# Fitting an antibody Fv to a histidine kinase

The target was a histidine kinase from Actinomycetes: MDRVAVGRVFIVDDSEPFRAVARALLESGGYQVVGDAGTGAEALAGVPEAGPDVVLLDIALPDMDGFSVCRALRRTAPDATVVFCSVRDAEHYGDAVERSSAAGFLPKSTLSAAALALIVARRAERR

The starting Fv, with each chain numbered sequentially, was: VH: QVQLVQSGAEVKKPGASVKVSCKASGYTFTQANINWMRQAPGQGLEWMGWISFAGGNSKYADKFQGRVTFTLDTSISTAYMELSRLRSDDTAVYYCARGDENEALQLGYWGQGTLVTVSS VL: DVVMTQSPLSLPVTLGQPASISCRSSQSVLFSFGENALHWYLQKPGQSPQLLIYKASNRASGVPDRFSGSGSGTDFTLKISRVEAEDVGVYYCMQYYQLPYTFGQGTKLEIK

Computed backbone of the complex, before any changes:
Amino acid sequence: MDRVAVGRVFIVDDSEPFRAVARALLESGGYQVVGDAGTGAEALAGVPEAGPDVVLLDIALPDMDGFSVCRALRRTAPDATVVFCSVRDAEHYGDAVERSSAAGFLPKSTLSAAALALIVARRAERR
Amino acid sequence: QVQLVQSGAEVKKPGASVKVSCKASGYTFTQANINWMRQAPGQGLEWMGWISFAGGNSKYADKFQGRVTFTLDTSISTAYMELSRLRSDDTAVYYCARGDENEALQLGYWGQGTLVTVSS
Amino acid sequence: DVVMTQSPLSLPVTLGQPASISCRSSQSVLFSFGENALHWYLQKPGQSPQLLIYKASNRASGVPDRFSGSGSGTDFTLKISRVEAEDVGVYYCMQYYQLPYTFGQGTKLEIK
């Protein structure tokens, strides 16, 4: 039996332990994790090639901020839905998340496959 | 057209601090990160770190952690680099640089450089 | 840190002749999806560095086609097919694979 995954996700975060936890959470919820990256440069190189449906993107990366990654991905991987992730709440960033092309924002403490899927579904309806 | 104009040369004594400015013009200041590099006389280039206009984040190379601070004044489109507890081996030309908004690490726009001389 | 080693460090060239500059990294700078995290810069006398080649092989805007970059992983080459007087300066490779970003020592190209 071929199981259809909920979606294909690429994880971008500088913490290897967090990437491992996020992979486990998302895979248990039916996502296929098709790649990960520890830097913005690695993500910009990898996301177009991996072809994910969703990019889970940390705002605080070691080489650039996630807003810059999101802007670049709109050009190089326009079909990928970007969802920001941070240890901070969205209010910390003022209206920057709203002004971005990202579908939404998840605090790292609330990350789950269900939470991510809800954000992605709401974006598809608004299109 | 993006242009980066830096503050003028400075002479400092060991133990002092220096603050170099980098003013962006041409269009929207908030669309790219500013990277800072330095080049000691007769030597190669050294990356010091970057600061983001979006989100307000910055990153310092470990070598400079604790001695360097990057700040922004978005109202005048200016980035600043402050280096404290100066030593004679901090004598260098300091550069700010940025990429375009789609390729932040392709540093195609450089300031003219600021010579900082540290001598007793 | 990733150490970038250039050779030669000094490169005297006769006008109109080719030039070749080598850059070697202490570890691979090839991202797993196939992009090399390496740029080349030229710093002409008294000037700021200027981007010449990005991602190992792509010429930056306005760079003449006599410049070309090649290589992958740990070994990279910058070639100038016919050196002109305006090509004098110091050439640097730079990796952005991991922090801290690092440059090669520079190759000083001179007309002999």
């Amino acid at each position: 039996m071929d199981r259809v995954a909920v979606g294909r996700v690429f994880i971008v975060d500088d913490s290897e332990p967090f990437r491992a936890v996020a992979r486990a959470l998302l895979e248990s919820g039916g996502y296929q994790v098709v790649g990960d990256a520890g830097t913005g440069a690695e993500a910009l190189a990898g996301v177009p090639e991996a072809g994910p449906d969703v990019v889970l993107l940390d705002i605080a990366l070691p080489d650039m901020d996630g807003f810059s990654v999101c802007r670049a991905l709109r050009r190089t991987a326009p079909d990928a839905t970007v969802v920001f992730c941070s240890v901070r709440d969205a209010e910390h960033y003022g209206d920057a998340v709203e002004r971005s092309s990202a579908a939404g924002f998840l605090p790292k403490s609330t990350l789950s496959a269900a939470a991510l899927a809800l954000i992605v579904a709401r974006r598809a309806e608004r299109r | 057209q993006v242009q980066l104009v830096q503050s003028g040369a400075e002479v400092k004594k060991p133990g002092a601090s220096v603050k170099v400015s980098c003013k962006a013009s041409g269009y929207t200041f908030t669309q790219a990160n500013i990277n800072w590099m330095r080049q000691a006389p007769g030597q190669g280039l050294e990356w010091m770190g970057w600061i983001s206009f979006a989100g307000g984040n910055s990153k310092y190379a470990d070598k400079f952690q604790g001695r360097v601070t990057f700040t922004l004044d978005t109202s005048i489109s200016t980035a600043y680099m402050e280096l404290s507890r100066l030593r004679s081996d901090d004598t260098a030309v300091y550069y700010c640089a940025r990429g375009d908004e789609n390729e932040a690490l392709q540093l195609g726009y450089w300031g003219q450089g600021t010579l900082v001389t540290v001598s007793s | 840190d990733v150490v970038m080693t250039q050779s030669p460090l000094s490169l005297p060239v006769t006008l109109g002749q080719p030039a070749s500059i080598s850059c070697r990294s202490s570890q691979s700078v090839l991202f797993s999806f196939g992009e090399n995290a390496l740029h080349w810069y030229l710093q002409k006398p008294g000037q700021s560095p200027q981007l010449l080649i990005y991602k190992a092989s792509n010429r930056a805007s306005g760079v003449p086609d006599r410049f070309s970059g090649s290589g992958s992983g740990t070994d990279f080459t910058l070639k100038i097919s016919r050196v002109e007087a305006e090509d004098v300066g110091v050439y640097y490779c730079m990796q952005y694979y991991q922090l801290p970003y690092t440059f090669g020592q520079g190759t000083k190209l001179e007309i002999k």

All structures and binding effects described here were predicted by computation, and none was measured at the bench.

## CDR-H2 and CDR-L1

The first mutant combined VH G55W with VL F33V. The glycine had only grazed target F67, while the phenylalanine lay against target F10, G46, E49 and A50. This mutant was expected to be a far weaker binder than the start. It could not be placed reliably on the target, so there were no contacts to explain the loss.

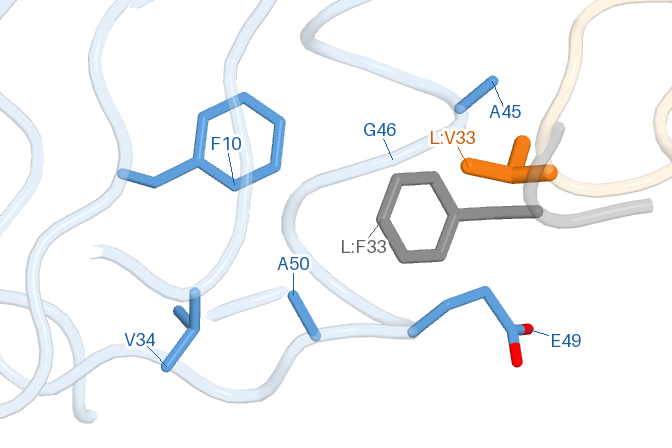
VL F33V near target F10, G46, E49 and A50, with the old side chain in gray, the new one in orange and target residues in blue. Dashes in these pictures mark polar contacts in a single prediction; the text goes by what most predictions agree on, which may be fewer bonds.

The next mutant changed the same positions with VH G55A and VL F33L. It too was expected to bind far more weakly, and the start remained the current lead. Again no dependable structure emerged, and neither replacement could be blamed individually.

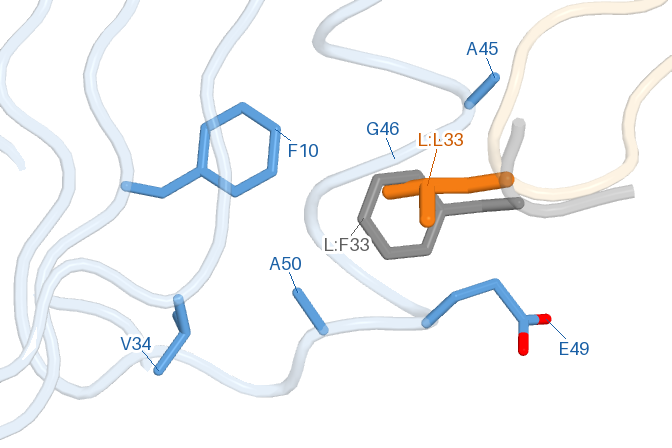
VL F33L beside target F10, G46, E49 and A50.

## CDR-H3 and CDR-L1 along the helices

VH A104P replaced a CDR-H3 alanine that had no consistent contact with the target. The mutant was expected to be a stronger binder and became the current lead. The proline nestled against target L44, M64 and A72, and VH E101 came into contact with target R71. The ring probably filled out this nonpolar patch, and it may also have steadied the loop by restricting the backbone.

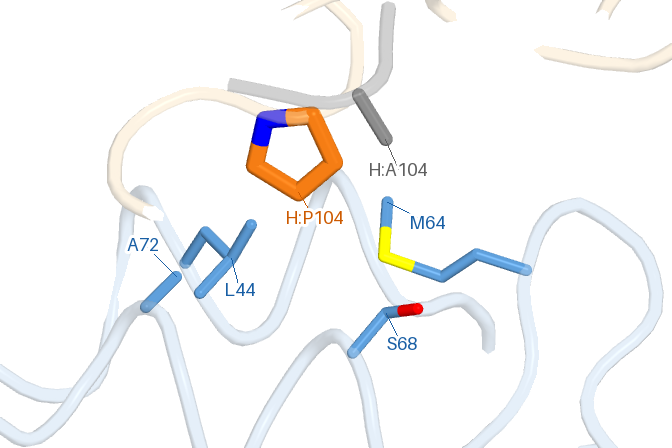
VH A104P with target L44, M64, S68 and A72.

VL F31W enlarged an aromatic side chain that rested on target A41, E42 and A45. The prediction was for a weaker binder, so phenylalanine stayed. Tryptophan reached the same residues, while VH S52 lost its packing against target D65 and VL F33 lost touch with target A50. The larger ring may have nudged the Fv out of register without gaining new partners.

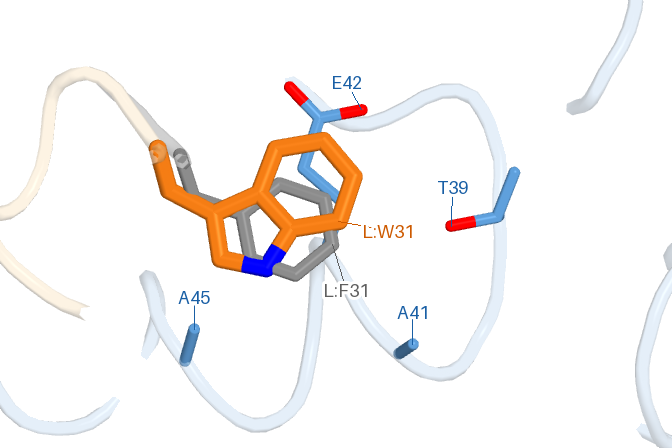
VL F31W against target A41, E42 and A45.

## Around target R71 and R75

VH Q31D was paired with VL L99V. The glutamine had leaned on target R71 and hydrogen-bonded to it through its own backbone, and the leucine had touched target P62. Expected to be a stronger binder, this mutant took over as the current lead. VH D31 formed a salt bridge with target R71, as did VH E101, while VL V99 met target P62 and D63. Charge pairing was a plausible source of the gain, though the valine could also have contributed.

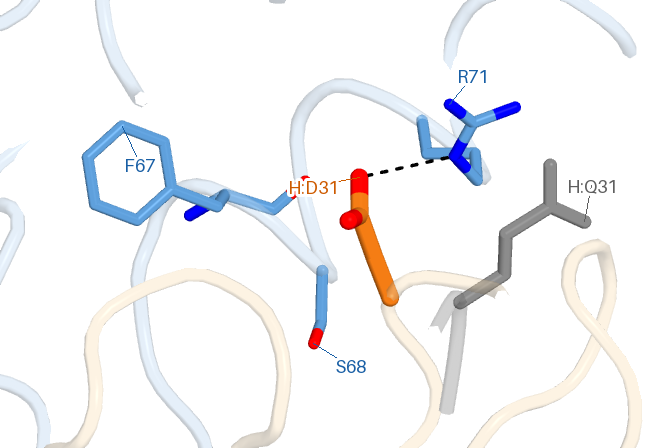
VH Q31D near target F67, S68 and R71.

Next came VH N102D with VL F33A. The asparagine had rested against target R75, and the phenylalanine against target F10, G46 and E49. The pair was expected to make a stronger binder, and both replacements were carried forward. VH D102 added a salt bridge to its contact with target R75, whereas VL A33 touched only target A45. The ring was therefore dispensable in this setting, but whether its removal helped or was offset by the new charge pair remained open.

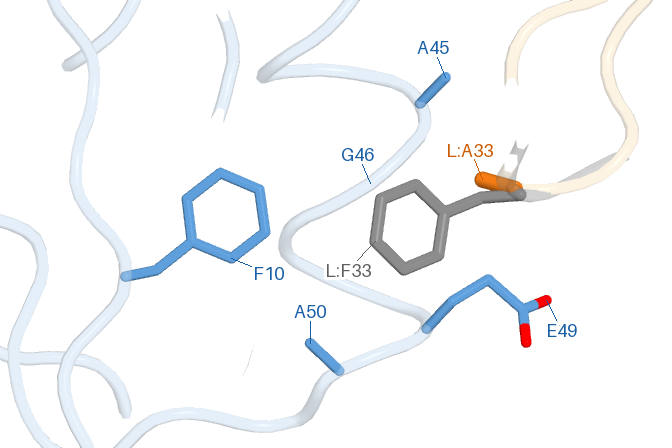
VL F33A with target F10, A45, G46 and E49.

VH D31W and VH G55S altered the aspartate that paired with target R71 and the glycine that skimmed target D65 and F67. The result was expected to be a stronger binder and became the current lead. VH W31 gave up the salt bridge but spread across target F67, R71, R99 and S100, its backbone hydrogen-bonding to target S68. VH S55 hydrogen-bonded to target D65 and touched target F67. Among other shifts, VH D102 gained a salt bridge to target R71. Broader burial and the serine's polar contact may together have outweighed the lost charge.

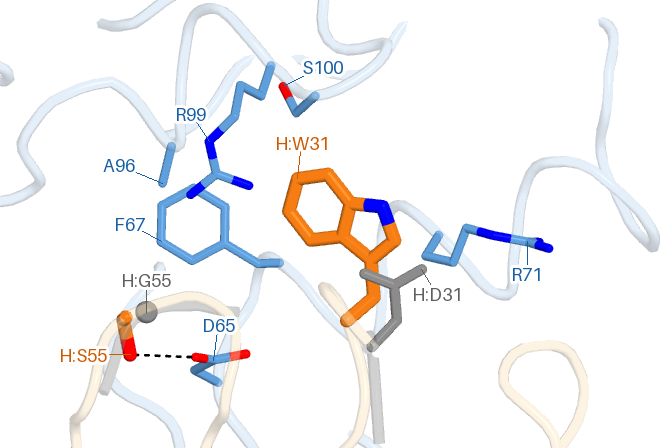
VH D31W and VH G55S among target D65, F67, R71, R99 and S100.

## CDR-H2 and the target loop from I59 to D65

VH W50V was tried with VH S52N. The tryptophan had lain along target P62 through D65, hydrogen-bonding to the backbone of P62, and the serine had hydrogen-bonded to target D65. This mutant was expected to be a much weaker binder than the current lead and was dropped. Its position on the target was too uncertain to interpret. Losing the broad indole ring was a likely cause, although the asparagine's share was unknown.

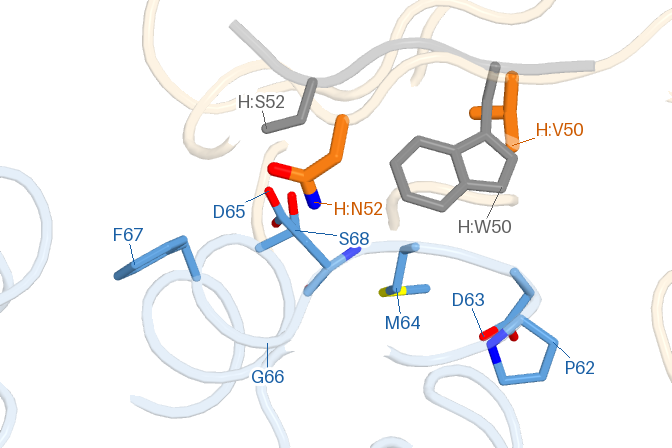
VH W50V and VH S52N, laid onto the earlier design's pose, beside target P62 through S68.

VH N57L changed an asparagine that only brushed target I59, D65 and Y93. Binding was expected to be about the same, and the current lead was kept. Leucine settled against target I59, but the salt bridge between VH D102 and target R71 disappeared, so a small gain and a small loss may have cancelled.

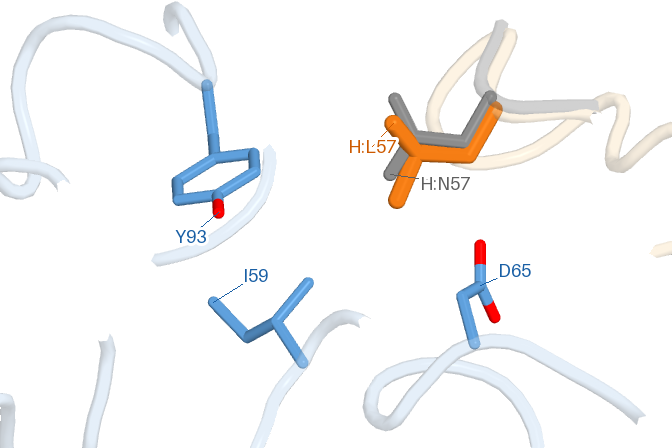
VH N57L near target I59, D65 and Y93.

## The acidic residues of CDR-H3 and CDR-L1

VH E101S and VH D102M replaced neighboring acids. Both had formed salt bridges with target R71, and the aspartate also paired with target R75. A far weaker binder was predicted, and the mutant was set aside. Serine still touched target R71 and methionine target R75, but the salt bridges were gone, as was the contact between VH P104 and target A72. Simply touching these arginines seemed a poor substitute for balancing their charge.

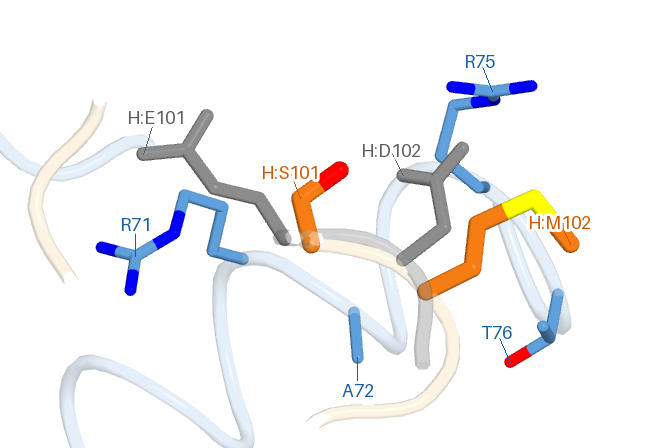
VH E101S and VH D102M facing target R71, A72 and R75.

VL E35Y exchanged a glutamate that sat against target A45. The mutant was expected to bind far more weakly, so the glutamate remained. Tyrosine touched the same alanine, and VH S55 even gained a contact with target Y93, so the contacts did not explain the result. Lost charge or added bulk could have been responsible.

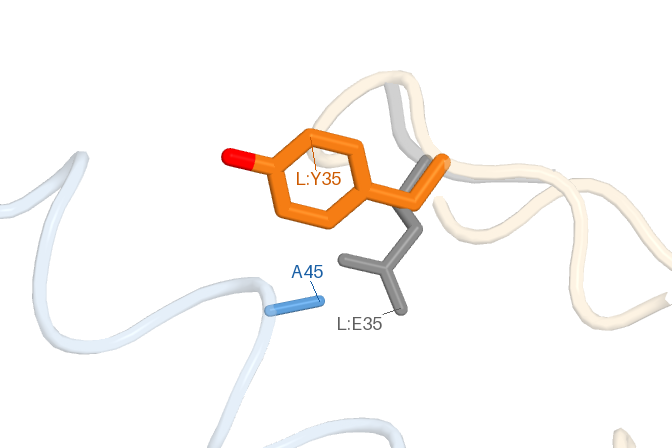
VL E35Y next to target A45.

VH S52T and VH E101Y changed the serine bonded to target D65 and the glutamate paired with target R71. Expected to be a far weaker binder, this mutant was not carried forward. Each new residue touched the old partner without the hydrogen bond or salt bridge. VH D102 also lost its bridge to target R71, and VH N33 and VH A54 slipped off target M64 and F67, respectively. A new hydrogen bond from VL Y101 to target D63 apparently did not make up for these losses.

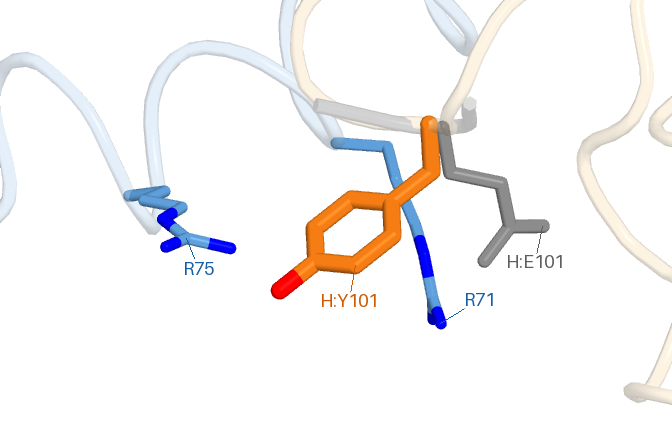
VH E101Y with target R71 and R75.

## CDR-H2 and CDR-L3 around target D63

VH W50K, on its own, replaced the tryptophan covering target P62 through D65. The mutant was expected to be a much weaker binder, and the current lead stood. Lysine touched target D63 and M64 and hydrogen-bonded to the backbone of D63, but missed target P62 and D65. Elsewhere, VH N33, VH D102 and VL V99 lost interactions with target M64, R71 and P62, respectively. A flexible, charged chain probably could not support this loop as the flat ring had.

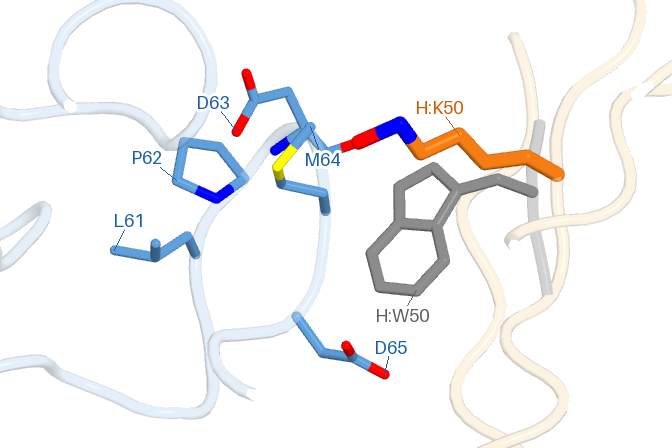
VH W50K along target L61 through D65.

VH N57L returned in combination with VL Y101F. The asparagine had made glancing contact with target I59, D65 and Y93, while the tyrosine had touched target D63 and hydrogen-bonded to its backbone. This mutant was expected to be a stronger binder and became the current lead. VH L57 met target I59 and A60, and VL F101 stayed against target D63 without the hydrogen bond. VH L105 traded target A41 for D63, VH P104 left target A72, and VH D102 lost its bridge to target R71. Because VH N57L alone had made little difference, the gain pointed to VL Y101F, at least alongside the leucine. Removing the hydroxyl may have eased the fit against the loop.

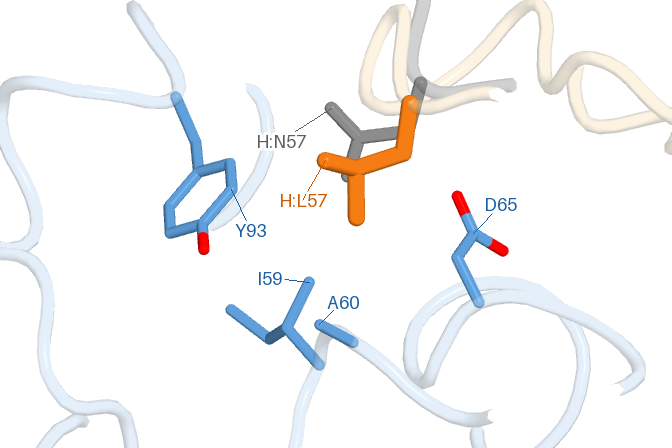
VH N57L with target I59, A60, D65 and Y93.

## The whole interface

That mutant was the best overall and was expected to be a far stronger binder than the start. It carried VH Q31W, G55S, N57L, N102D and A104P, plus VL F33A, L99V and Y101F.

Its sequence was: VH: QVQLVQSGAEVKKPGASVKVSCKASGYTFTWANINWMRQAPGQGLEWMGWISFASGLSKYADKFQGRVTFTLDTSISTAYMELSRLRSDDTAVYYCARGDEDEPLQLGYWGQGTLVTVSS VL: DVVMTQSPLSLPVTLGQPASISCRSSQSVLFSAGENALHWYLQKPGQSPQLLIYKASNRASGVPDRFSGSGSGTDFTLKISRVEAEDVGVYYCMQYYQVPFTFGQGTKLEIK

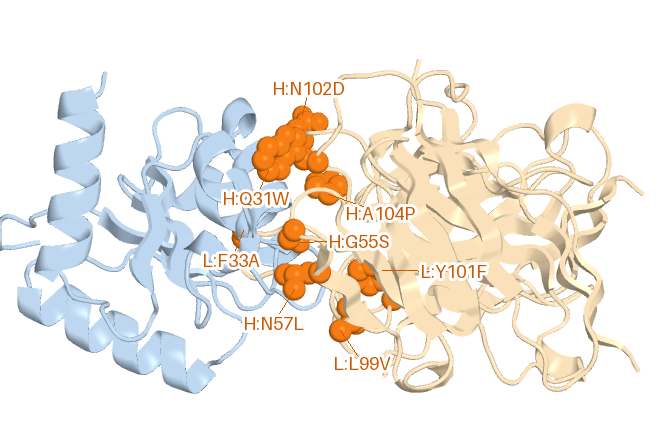
The final complex, with the target in pale blue, the Fv in pale orange and side chains that differ from the start as orange spheres.

The predictions favored a broad aromatic ring at VH 50 over target P62 through D65, with serines at VH 52 and 55 hydrogen-bonding to target D65. Against the helices, they favored proline at VH 104 beside target L44, tryptophan at VH 31 across target F67 and R71, and acids at VH 101 and 102 facing target R71 and R75. On the light chain, they preferred phenylalanine at VL 31 and glutamate at VL 35 near target A45, and phenylalanine at VL 101 beside target D63. The evidence for VH 31, 52, 55, 101 and 102 came only from paired replacements, so their individual roles were less certain.

The changes to avoid, on these predictions, were removing the ring at VH 50, neutralizing the acids at VH 101 and 102, and putting bulkier aromatic side chains at VL 31 or 35.